# Minibinder swaps against an ABC system middle component, trial by trial

Target, three component ABC system middle component from Vibrio nigripulchritudo: MTMTQATIVYALVSDKKLLSYLSKKGRIVRNVEQLVIDNPDSISNFSSKYISYIPVVFNAIQYLNDMDYIDLKEENLVLKKKKEIPKPSEIGKSADKYFKSSKNISNILSDNISDVFLNLRIEL

Starting binder, a 68-residue minibinder: MSRREEIGEAAAPLARLLREAGDELARAARENPELDRRRNRRVLEFAERYGDPSSDLRRLVERFLRLR

A model of the two together, with the target as the first chain:
Amino acid sequence: MTMTQATIVYALVSDKKLLSYLSKKGRIVRNVEQLVIDNPDSISNFSSKYISYIPVVFNAIQYLNDMDYIDLKEENLVLKKKKEIPKPSEIGKSADKYFKSSKNISNILSDNISDVFLNLRIEL
Amino acid sequence: MSRREEIGEAAAPLARLLREAGDELARAARENPELDRRRNRRVLEFAERYGDPSSDLRRLVERFLRLR
Repeated sequence: MTMTQATIVYALVSDKKLLSYLSKKGRIVRNVEQLVIDNPDSISNFSSKYISYIPVVFNAIQYLNDMDYIDLKEENLVLKKKKEIPKPSEIGKSADKYFKSSKNISNILSDNISDVFLNLRIEL
Repeated sequence: MSRREEIGEAAAPLARLLREAGDELARAARENPELDRRRNRRVLEFAERYGDPSSDLRRLVERFLRLR
């Protein structure tokens, strides 16, 4: 997973409505276009929320690398399985939804990254 | 293993780690703002080392620096 993809993952799971949509049992989201069509209200303000998350996501990536939870390899993040994941917090209670949404997130991120940004209305 | 399957396996644990790290960093930044400045330097150094000027990563780093 690239750093760019990680920023999108963070923004998707940080929006409660989008996370609920993506984690619904039986939900199949084939691509980013389907996400946009099904969630016009959430997507209308997604770009401003995504940009506001950039500082926290890059700082979090650096923190996770400093703590040896991940390696940074050619813009890729690689999880280090030897590290114990911290105990659940308020965010940890959402971990079941992250698991349920993972296939749909992978479908969305499998498109060309430029097309993903275009559909999410993210201007760099 | 396919690229899509690799993304799918990483998405949930990465989401949890990023969210937990972000919350911890927000708490720590209220207590020690200098920590944020040091971390910003590492991101810039990474982008300068591996990024080309048109890459998505470089653009994200430049946006990040303007926000900080």

Nothing here was measured: the structures are computed, and each effect was inferred by comparing how a structure prediction model rated the interfaces.

## 1. p.Leu17Phe + p.Leu60Tyr

The p.Leu17Phe + p.Leu60Tyr variant was set against the incumbent, here the starting design, and its predicted binding to the target was inferior. The starting design stayed in place.

Leu17 is in the binder's first helix, where it packed on the target's Leu64. Phe17 kept that contact and added the target's Tyr69, Leu79 and Ile85. Leu60, in the third helix, had nestled among the target's Thr4, Tyr50, Phe58 and Leu124, and Tyr60 kept only Leu124. The likelier culprit is position 60, where a more polar side chain gave up most of a largely nonpolar contact set, but the two swaps were not separated.

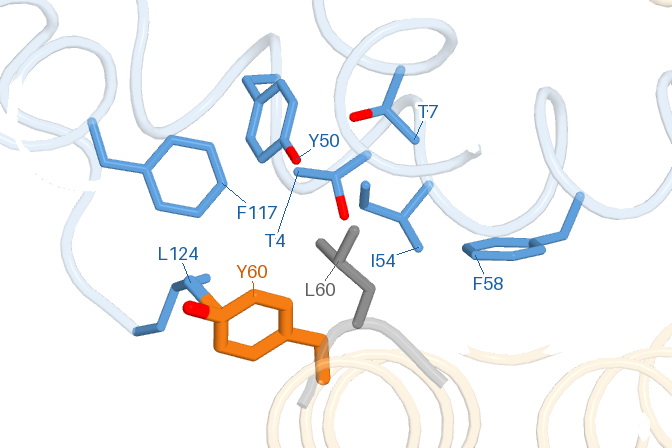
Close-up of p.Leu60Tyr with the old side chain in gray, the new one in orange and the target's residues, including Tyr50, Phe58 and Leu124, in blue. Throughout, dashed lines are the polar contacts of just the one model drawn; some don't hold up in repeat predictions, and the text doesn't count them.

## 2. p.Leu18Ile + p.Leu57Glu

The p.Leu18Ile + p.Leu57Glu variant was scored against the same incumbent, and its binding was predicted to be worse. Neither swap was kept.

Leu18, in helix 1, had packed on the target's Ala6 and Leu64; Ile18 touched Tyr10 instead. Leu57, in helix 3, had covered the target's Met3, Phe58 and Glu75. Glu57 gave up that packing for a hydrogen bond to the target's Thr4, and it sat close to the target's Glu75. Two negative charges near each other probably repel, which may be part of the loss. How much Ile18 contributed can't be told from this pair.

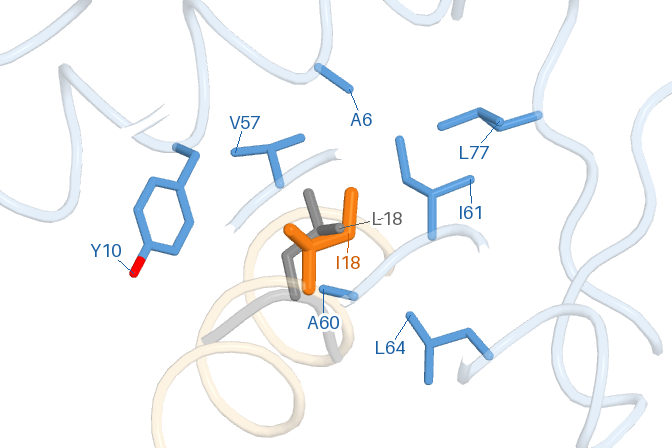
Close-up of p.Leu18Ile with the target's Ala6, Tyr10 and Leu64 among the residues drawn.

## 3. p.Gly22Ala

With p.Gly22Ala in place, the binder appeared to outbind the incumbent, according to the prediction. Ala22 was carried forward.

Position 22 is in helix 1. Glycine has no side chain to offer, and Gly22 only grazed the target's Val56 and Ala60. Ala22 packed on the target's Tyr10. Nearby, the binder's Glu20 picked up a contact with the target's Ile91, while Arg19 lost one with Ser14. The simplest reading is that a small nonpolar group found a place against the tyrosine ring without needing much room.

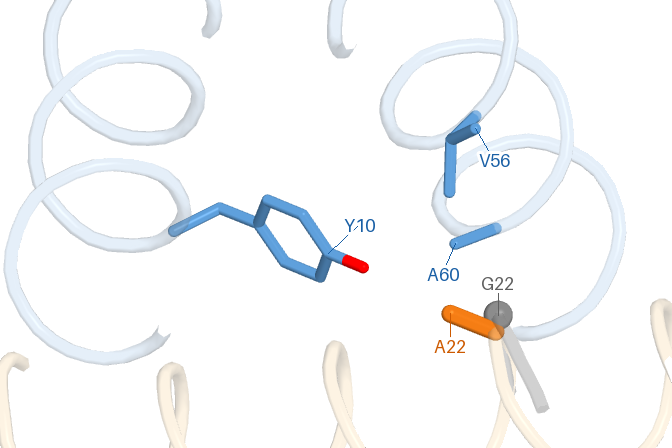
Close-up of p.Gly22Ala with the target's Tyr10, Val56 and Ala60.

## 4. p.Ala22Gly + p.Phe46Leu

If p.Ala22Gly + p.Phe46Leu was made, the binder was predicted to bind the target worse. The incumbent kept Ala22 and Phe46.

The first swap simply undid trial 3: the packing on the target's Tyr10 went away, and Gly22 was back to grazing Val56 and Ala60. The second was in helix 2, where Phe46 had packed on the target's Met3, Ile61, Gln62 and Leu72. Leu46 made only faint contact with Met3 and Leu72, plausibly because it is smaller than phenylalanine. Going back to glycine already meant a weaker prediction, so this pair doesn't show how much Leu46 cost by itself.

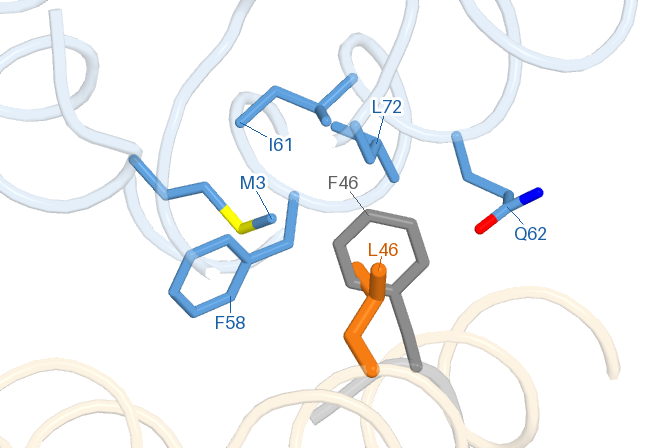
Close-up of p.Phe46Leu with the target's Met3, Ile61, Gln62 and Leu72 among the residues drawn.

## 5. p.Arg3Phe

Binding was evaluated for p.Arg3Phe, which hurt it in the prediction. Arg3 stayed.

Arg3 is near the start of helix 1, at the edge of the interface, and it had only brushed the target's Gln5. Phe3 had no lasting contact with the target at all. The swap traded a charged side chain for a large greasy one that found nothing to pack against, and an exposed aromatic ring is generally unfavorable in water. Even so, so little contact changed that the contacts don't really explain the result.

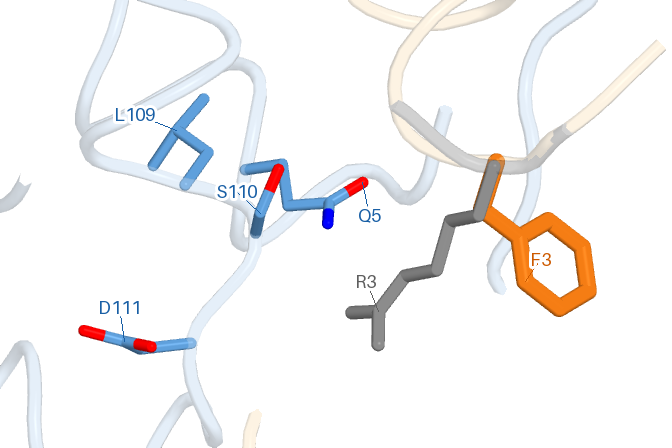
Close-up of p.Arg3Phe with the target's Gln5, Leu109, Ser110 and Asp111.

## 6. p.Leu14Phe + p.Leu25Phe

With p.Leu14Phe + p.Leu25Phe introduced, the predicted affinity of the binder for the target fell by a large margin. Both leucines were retained.

Both positions are in helix 1. Leu14 had packed on the target's Met1, Ala6 and Leu77. Phe14 held on to Met1 and Leu77 and gained Leu79, but lost Ala6. Leu25 had packed on the target's Asn59 and Tyr63, and Phe25 kept only Asn59. Elsewhere, the binder's Arg4 lost its hydrogen bond to the target's Asn107. Phenylalanine is bulkier than leucine, so crowding is a reasonable suspicion, though the trial can't say at which position.

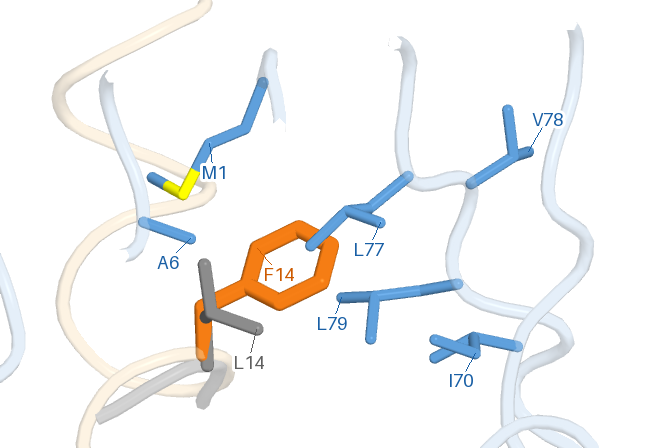
Close-up of p.Leu14Phe with the target's Met1, Ala6, Leu77 and Leu79 among the residues drawn.

## 7. p.Arg39Leu + p.Leu67Ser

The p.Arg39Leu + p.Leu67Ser variant was set against the incumbent, and its predicted binding to the target was superior. Both swaps were carried forward.

Arg39, in helix 2, had barely reached the target's Asn59 and Tyr63. Leu39 packed on Asn59, and its backbone hydrogen-bonded to the same residue. Leu67, near the end of helix 3, had packed on the target's Ile51, and Ser67 only skimmed it. The gain therefore probably came from the position 39 side, where an uncharged side chain settled closer to the target, but the pair was never split. What can be said is that losing the Leu67 contact did not prevent the improvement.

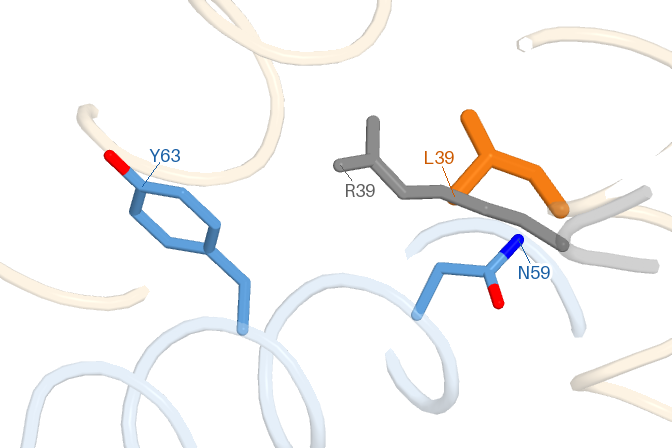
Close-up of p.Arg39Leu with the target's Asn59 and Tyr63.

## 8. p.Leu18Lys

The p.Leu18Lys variant was scored against the updated incumbent, and its binding was predicted to be far worse. Leu18 stayed.

In the incumbent, Leu18 packed on the target's Tyr10 and Leu64. Lys18 still touched Tyr10 but lost Leu64. Neighboring contacts from helix 1 went too: the binder's Ala11 let go of the target's Ser102, Pro13 of Leu79 and Leu14 of Leu77. This was a single swap, so the drop belongs to it. A positive charge placed where a leucine had been packing is a likely reason.

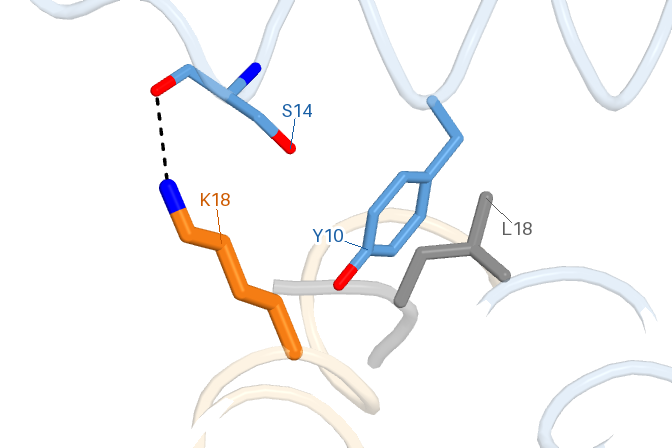
Close-up of p.Leu18Lys, the old binder laid onto the new pose, with the target's Tyr10 and Ser14.

## 9. p.Ala12Met + p.Ala15Tyr

With p.Ala12Met + p.Ala15Tyr in place, the binder was predicted to underperform the incumbent by a wide margin. Both alanines were kept.

These are neighboring turns of helix 1. Ala12 had packed on the target's Tyr98 and Phe99, and Met12 kept only Phe99. Ala15 had packed on the target's Val13 and Tyr98, while Tyr15 moved to Val9, Ser102 and Ile105. The binder's Arg19 even gained hydrogen bonds to Tyr98 and to the backbone of Val13. New contacts did not rescue the design, perhaps because two much larger side chains had been put where the helix lay close to the target. The pair leaves open which one mattered more.

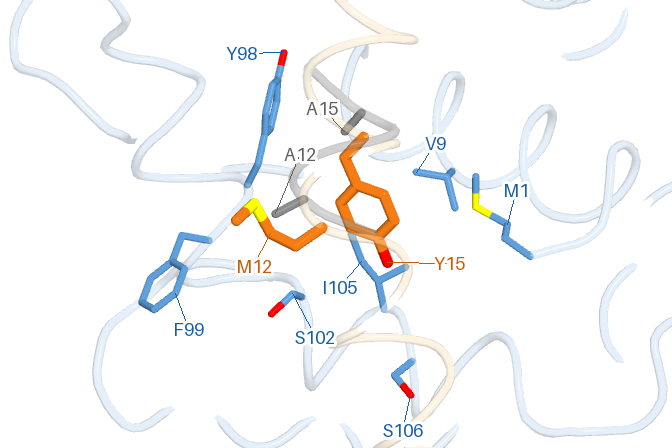
Close-up of p.Ala12Met and p.Ala15Tyr with the target's Val9, Tyr98, Phe99, Ser102 and Ile105 among the residues drawn.

## 10. p.Arg59His

If p.Arg59His was made, the binder was predicted to bind the target worse. Arg59 remained in the incumbent.

Arg59 is in helix 3 and packed on the target's Leu124, close to the end of the target chain. His59 packed on the same leucine, and no other contact was seen to change. Histidine is shorter than arginine and less reliably charged, but nothing in the contacts shows that either property was responsible. This result is best taken as unexplained.

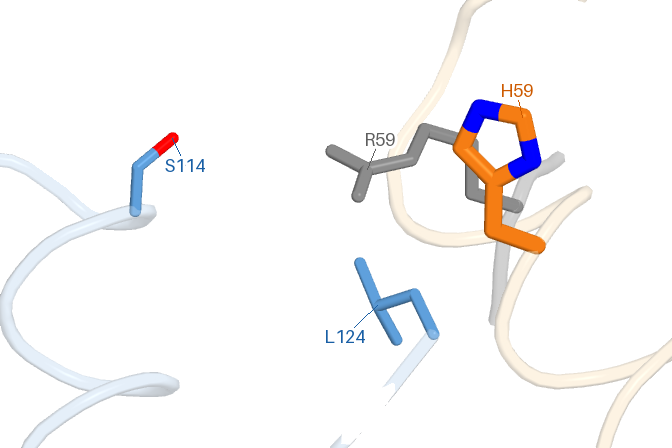
Close-up of p.Arg59His with the target's Ser114 and Leu124.

## 11. p.Ala12Met

Binding was evaluated for p.Ala12Met on its own, which hurt it badly in the prediction. Ala12 stayed.

Met12 kept the target's Tyr98, lost Phe99, and added Val9, Ser102 and Ile105. That is more contact than Ala12 had made, yet the design fared much worse. Around it, the binder's Ala11 lost Ser102, Ile7 lost Leu109, and Arg4 lost its hydrogen bond to Asn107. A plausible reading is that the longer side chain needed room that its neighbors had been using. This also shows that Met12 was enough to do serious predicted harm without Tyr15 from trial 9.

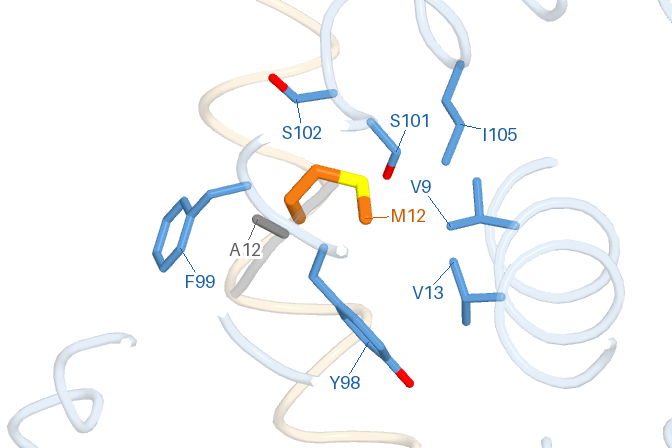
Close-up of p.Ala12Met with the target's Val9, Tyr98, Phe99, Ser102 and Ile105 among the residues drawn.

## 12. p.Ala12Phe + p.Glu20Ile

With p.Ala12Phe + p.Glu20Ile introduced, the predicted affinity of the binder for the target fell. The incumbent was unchanged.

Phe12 packed on the same two target residues as Ala12, Tyr98 and Phe99. Next to it, though, the binder's Ala15 lost both Val13 and Tyr98, and Leu14 lost Ala6. Glu20, also in helix 1, had packed on the target's Ile91, and Ile20 barely met it. The bulk of the phenylalanine may have disturbed its neighbors, but the two swaps came together and the blame can't be divided.

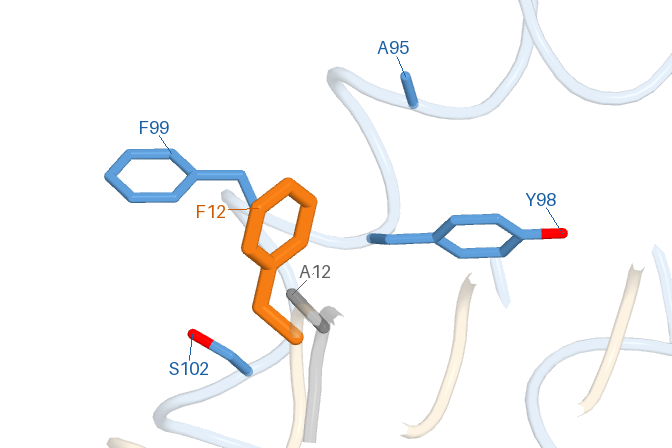
Close-up of p.Ala12Phe with the target's Ala95, Tyr98, Phe99 and Ser102.

## 13. p.Ala11Leu + p.Leu14Ala

The p.Ala11Leu + p.Leu14Ala variant was set against the incumbent, and its predicted binding to the target was about the same. With no clear gain, it was not adopted.

This pair moved bulk from one position of helix 1 to another. Ala11 had touched the target's Ser102; Leu11 kept it and added Val9 and Ile105. Leu14 had packed on the target's Met1, Ala6 and Leu77, and Ala14 only grazed Met1. Nonpolar contact gained at one site may have paid for what was lost at the other. It remains unknown how either swap would fare alone.

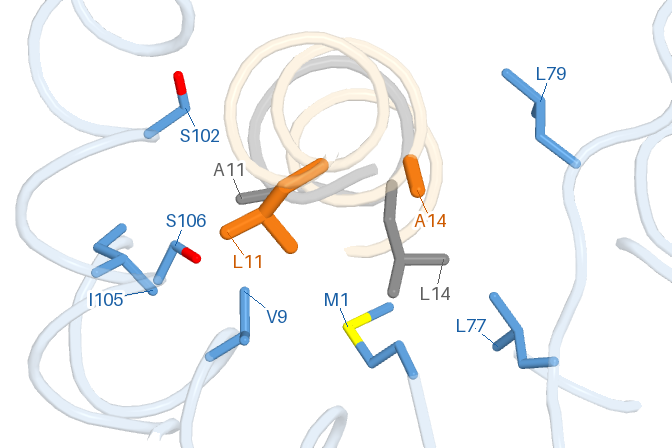
Close-up of p.Ala11Leu and p.Leu14Ala with the target's Met1, Val9, Leu77, Ser102 and Ile105 among the residues drawn.

## 14. p.Leu18Ile + p.Leu25Met

The p.Leu18Ile + p.Leu25Met variant was scored against the incumbent, and its binding was predicted to be worse. Both leucines stayed.

Leu18 had packed on the target's Tyr10 and Leu64, and Ile18 packed on Ile61 instead. Met25 kept Leu25's contacts with the target's Asn59 and Tyr63 and added Val56 and Ala60. Position 25 thus gained contact while position 18 lost its usual partners, so the branched isoleucine may be the weaker fit. Ile18 also appeared in trial 2, another losing pair, but neither trial tested it alone.

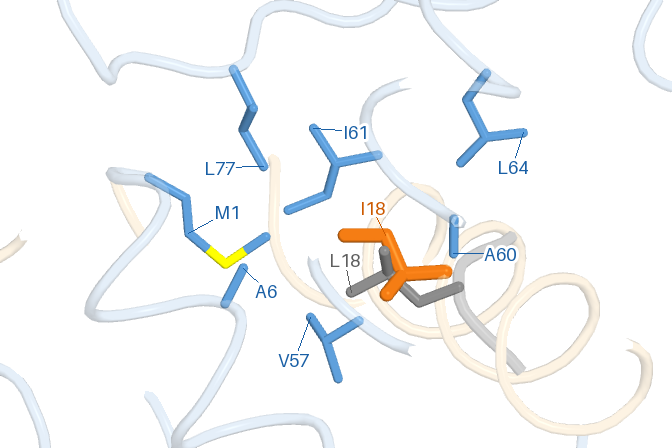
Close-up of p.Leu18Ile with the target's Ala6, Ile61 and Leu64 among the residues drawn.

## 15. p.Ala12Val

With p.Ala12Val in place, the binder was predicted to underperform the incumbent by a wide margin. Ala12 was kept again.

Valine is only slightly larger than alanine. Val12 kept the target's Tyr98 and Phe99 and added Ser102. Meanwhile the binder's Ala11 lost Ser102, Ile7 lost Ser106, and Arg4 lost its hydrogen bond to Asn107. As with methionine, the new side chain gained contact while its surroundings lost some, which suggests there is little spare room at this position.

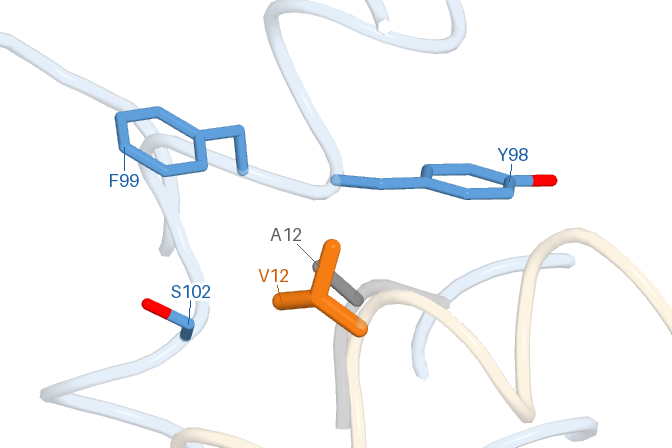
Close-up of p.Ala12Val with the target's Tyr98, Phe99 and Ser102.

## 16. p.Phe46Lys + p.Arg59Phe

If p.Phe46Lys + p.Arg59Phe was made, the binder was predicted to bind the target far worse. Phe46 and Arg59 both stayed.

Phe46 had packed on the target's Met3, Phe58, Ile61 and Gln62. Lys46 kept only Gln62, to which it also hydrogen-bonded. Phe59 lost Arg59's contact with the target's Leu124 and found no steady replacement. A charged lysine is a poor substitute for an aromatic ring among Met3, Phe58 and Ile61, which probably accounts for some of the damage, though position 59 may have added its share.

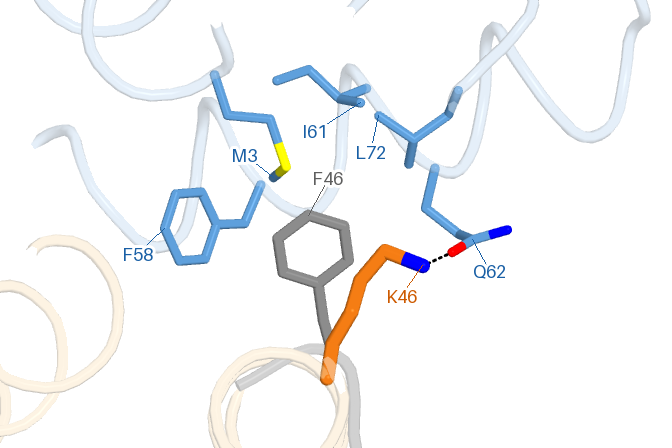
Close-up of p.Phe46Lys with the target's Met3, Phe58, Ile61 and Gln62 among the residues drawn.

## 17. p.Arg42Lys + p.Leu57Ala

Binding was evaluated for p.Arg42Lys + p.Leu57Ala, which neither helped nor hurt it appreciably in the prediction. The incumbent stood.

Arg42, in helix 2, had formed a salt bridge with the target's Asp66 and packed on Gln62. Lys42 kept its positive charge but only grazed Asn59 and Gln62. Leu57 had packed on the target's Met3 and Phe58, and Ala57 kept Phe58. The binder's Phe46 gained the target's Leu72, which may have offset part of the loss. On paper this looks like a costly pair, and the contacts don't explain why it came out level.

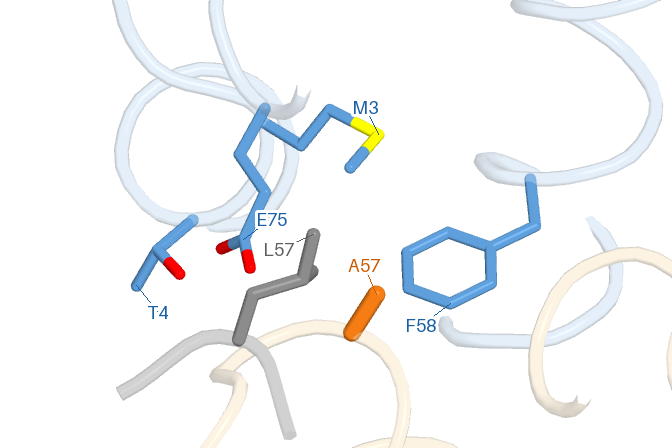
Close-up of p.Leu57Ala with the target's Met3, Thr4, Phe58 and Glu75.

## 18. p.Arg19Met + p.Gly51Asn

With p.Arg19Met + p.Gly51Asn introduced, the predicted affinity of the binder for the target rose. Both swaps were carried forward.

Arg19, in helix 1, had packed on the target's Tyr10, Val13 and Tyr98 and hydrogen-bonded to Ser14. Met19 gave up the hydrogen bond but kept all three packing contacts. An uncharged, flexible side chain probably suits those mostly nonpolar surroundings better. Position 51 is in a loop, and neither Gly51 nor Asn51 had a steady contact with the target. The neighboring Tyr50 of the binder did gain packing on the target's Glu75, but the share owed to Asn51 is unknown.

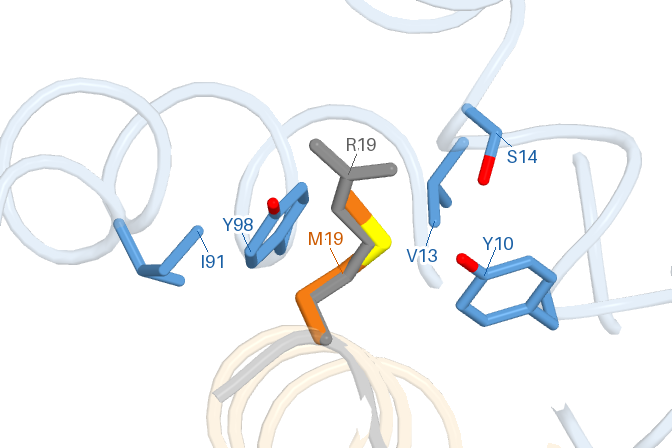
Close-up of p.Arg19Met with the target's Tyr10, Val13, Ser14 and Tyr98 among the residues drawn.

## The overall best

The best design is the one left after trial 18, carrying p.Arg19Met + p.Gly22Ala + p.Arg39Leu + p.Gly51Asn + p.Leu67Ser. It was predicted to bind far better than the starting design.

Final binder: MSRREEIGEAAAPLARLLMEAADELARAARENPELDRRLNRRVLEFAERYNDPSSDLRRLVERFLRSR

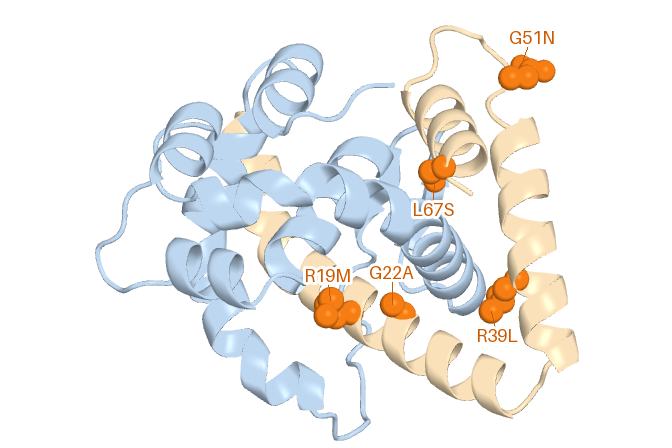
The whole final complex, with the target in pale blue, the binder in pale orange and the side chains that differ from the start as orange spheres.

## What this target wants from a binder

The predictions favor a first helix that is mostly nonpolar and closely fitted. Leu18 should stay a leucine: lysine was far worse there by itself, and isoleucine appeared only in losing pairs. Met19 looks good against the target's Tyr10, Val13 and Tyr98, though it arrived together with Asn51. Ala22 is the clearest gain, since it was tested alone and adds a small contact with Tyr10.

Ala12 should stay small. Valine and methionine each did great predicted harm alone, and phenylalanine lost in a pair, even though none of them lacked contacts. Extra contact at one residue is no gain if its neighbors lose their fit. Positions 11 and 14 seem to tolerate a trade in bulk, but phenylalanine at 14 and 25 together fared very badly.

In the second helix, Phe46 suits the target's Met3 and Phe58. Leucine and lysine there both came in losing pairs, so the case is strong but not isolated. Leu39 beside the target's Asn59 is promising, with the same caution. Arg42 can pair with the target's Asp66, yet trial 17 suggests that this salt bridge may not be essential.

In the third helix, keep Arg59, whose replacement by histidine alone was predicted to hurt for reasons the contacts don't show. Leucine looks safer than tyrosine at 60. At 57, avoid a negative charge near the target's Glu75; alanine may be tolerated.

Above all, avoid putting charge into the nonpolar patches or bulk where the helix already sits close.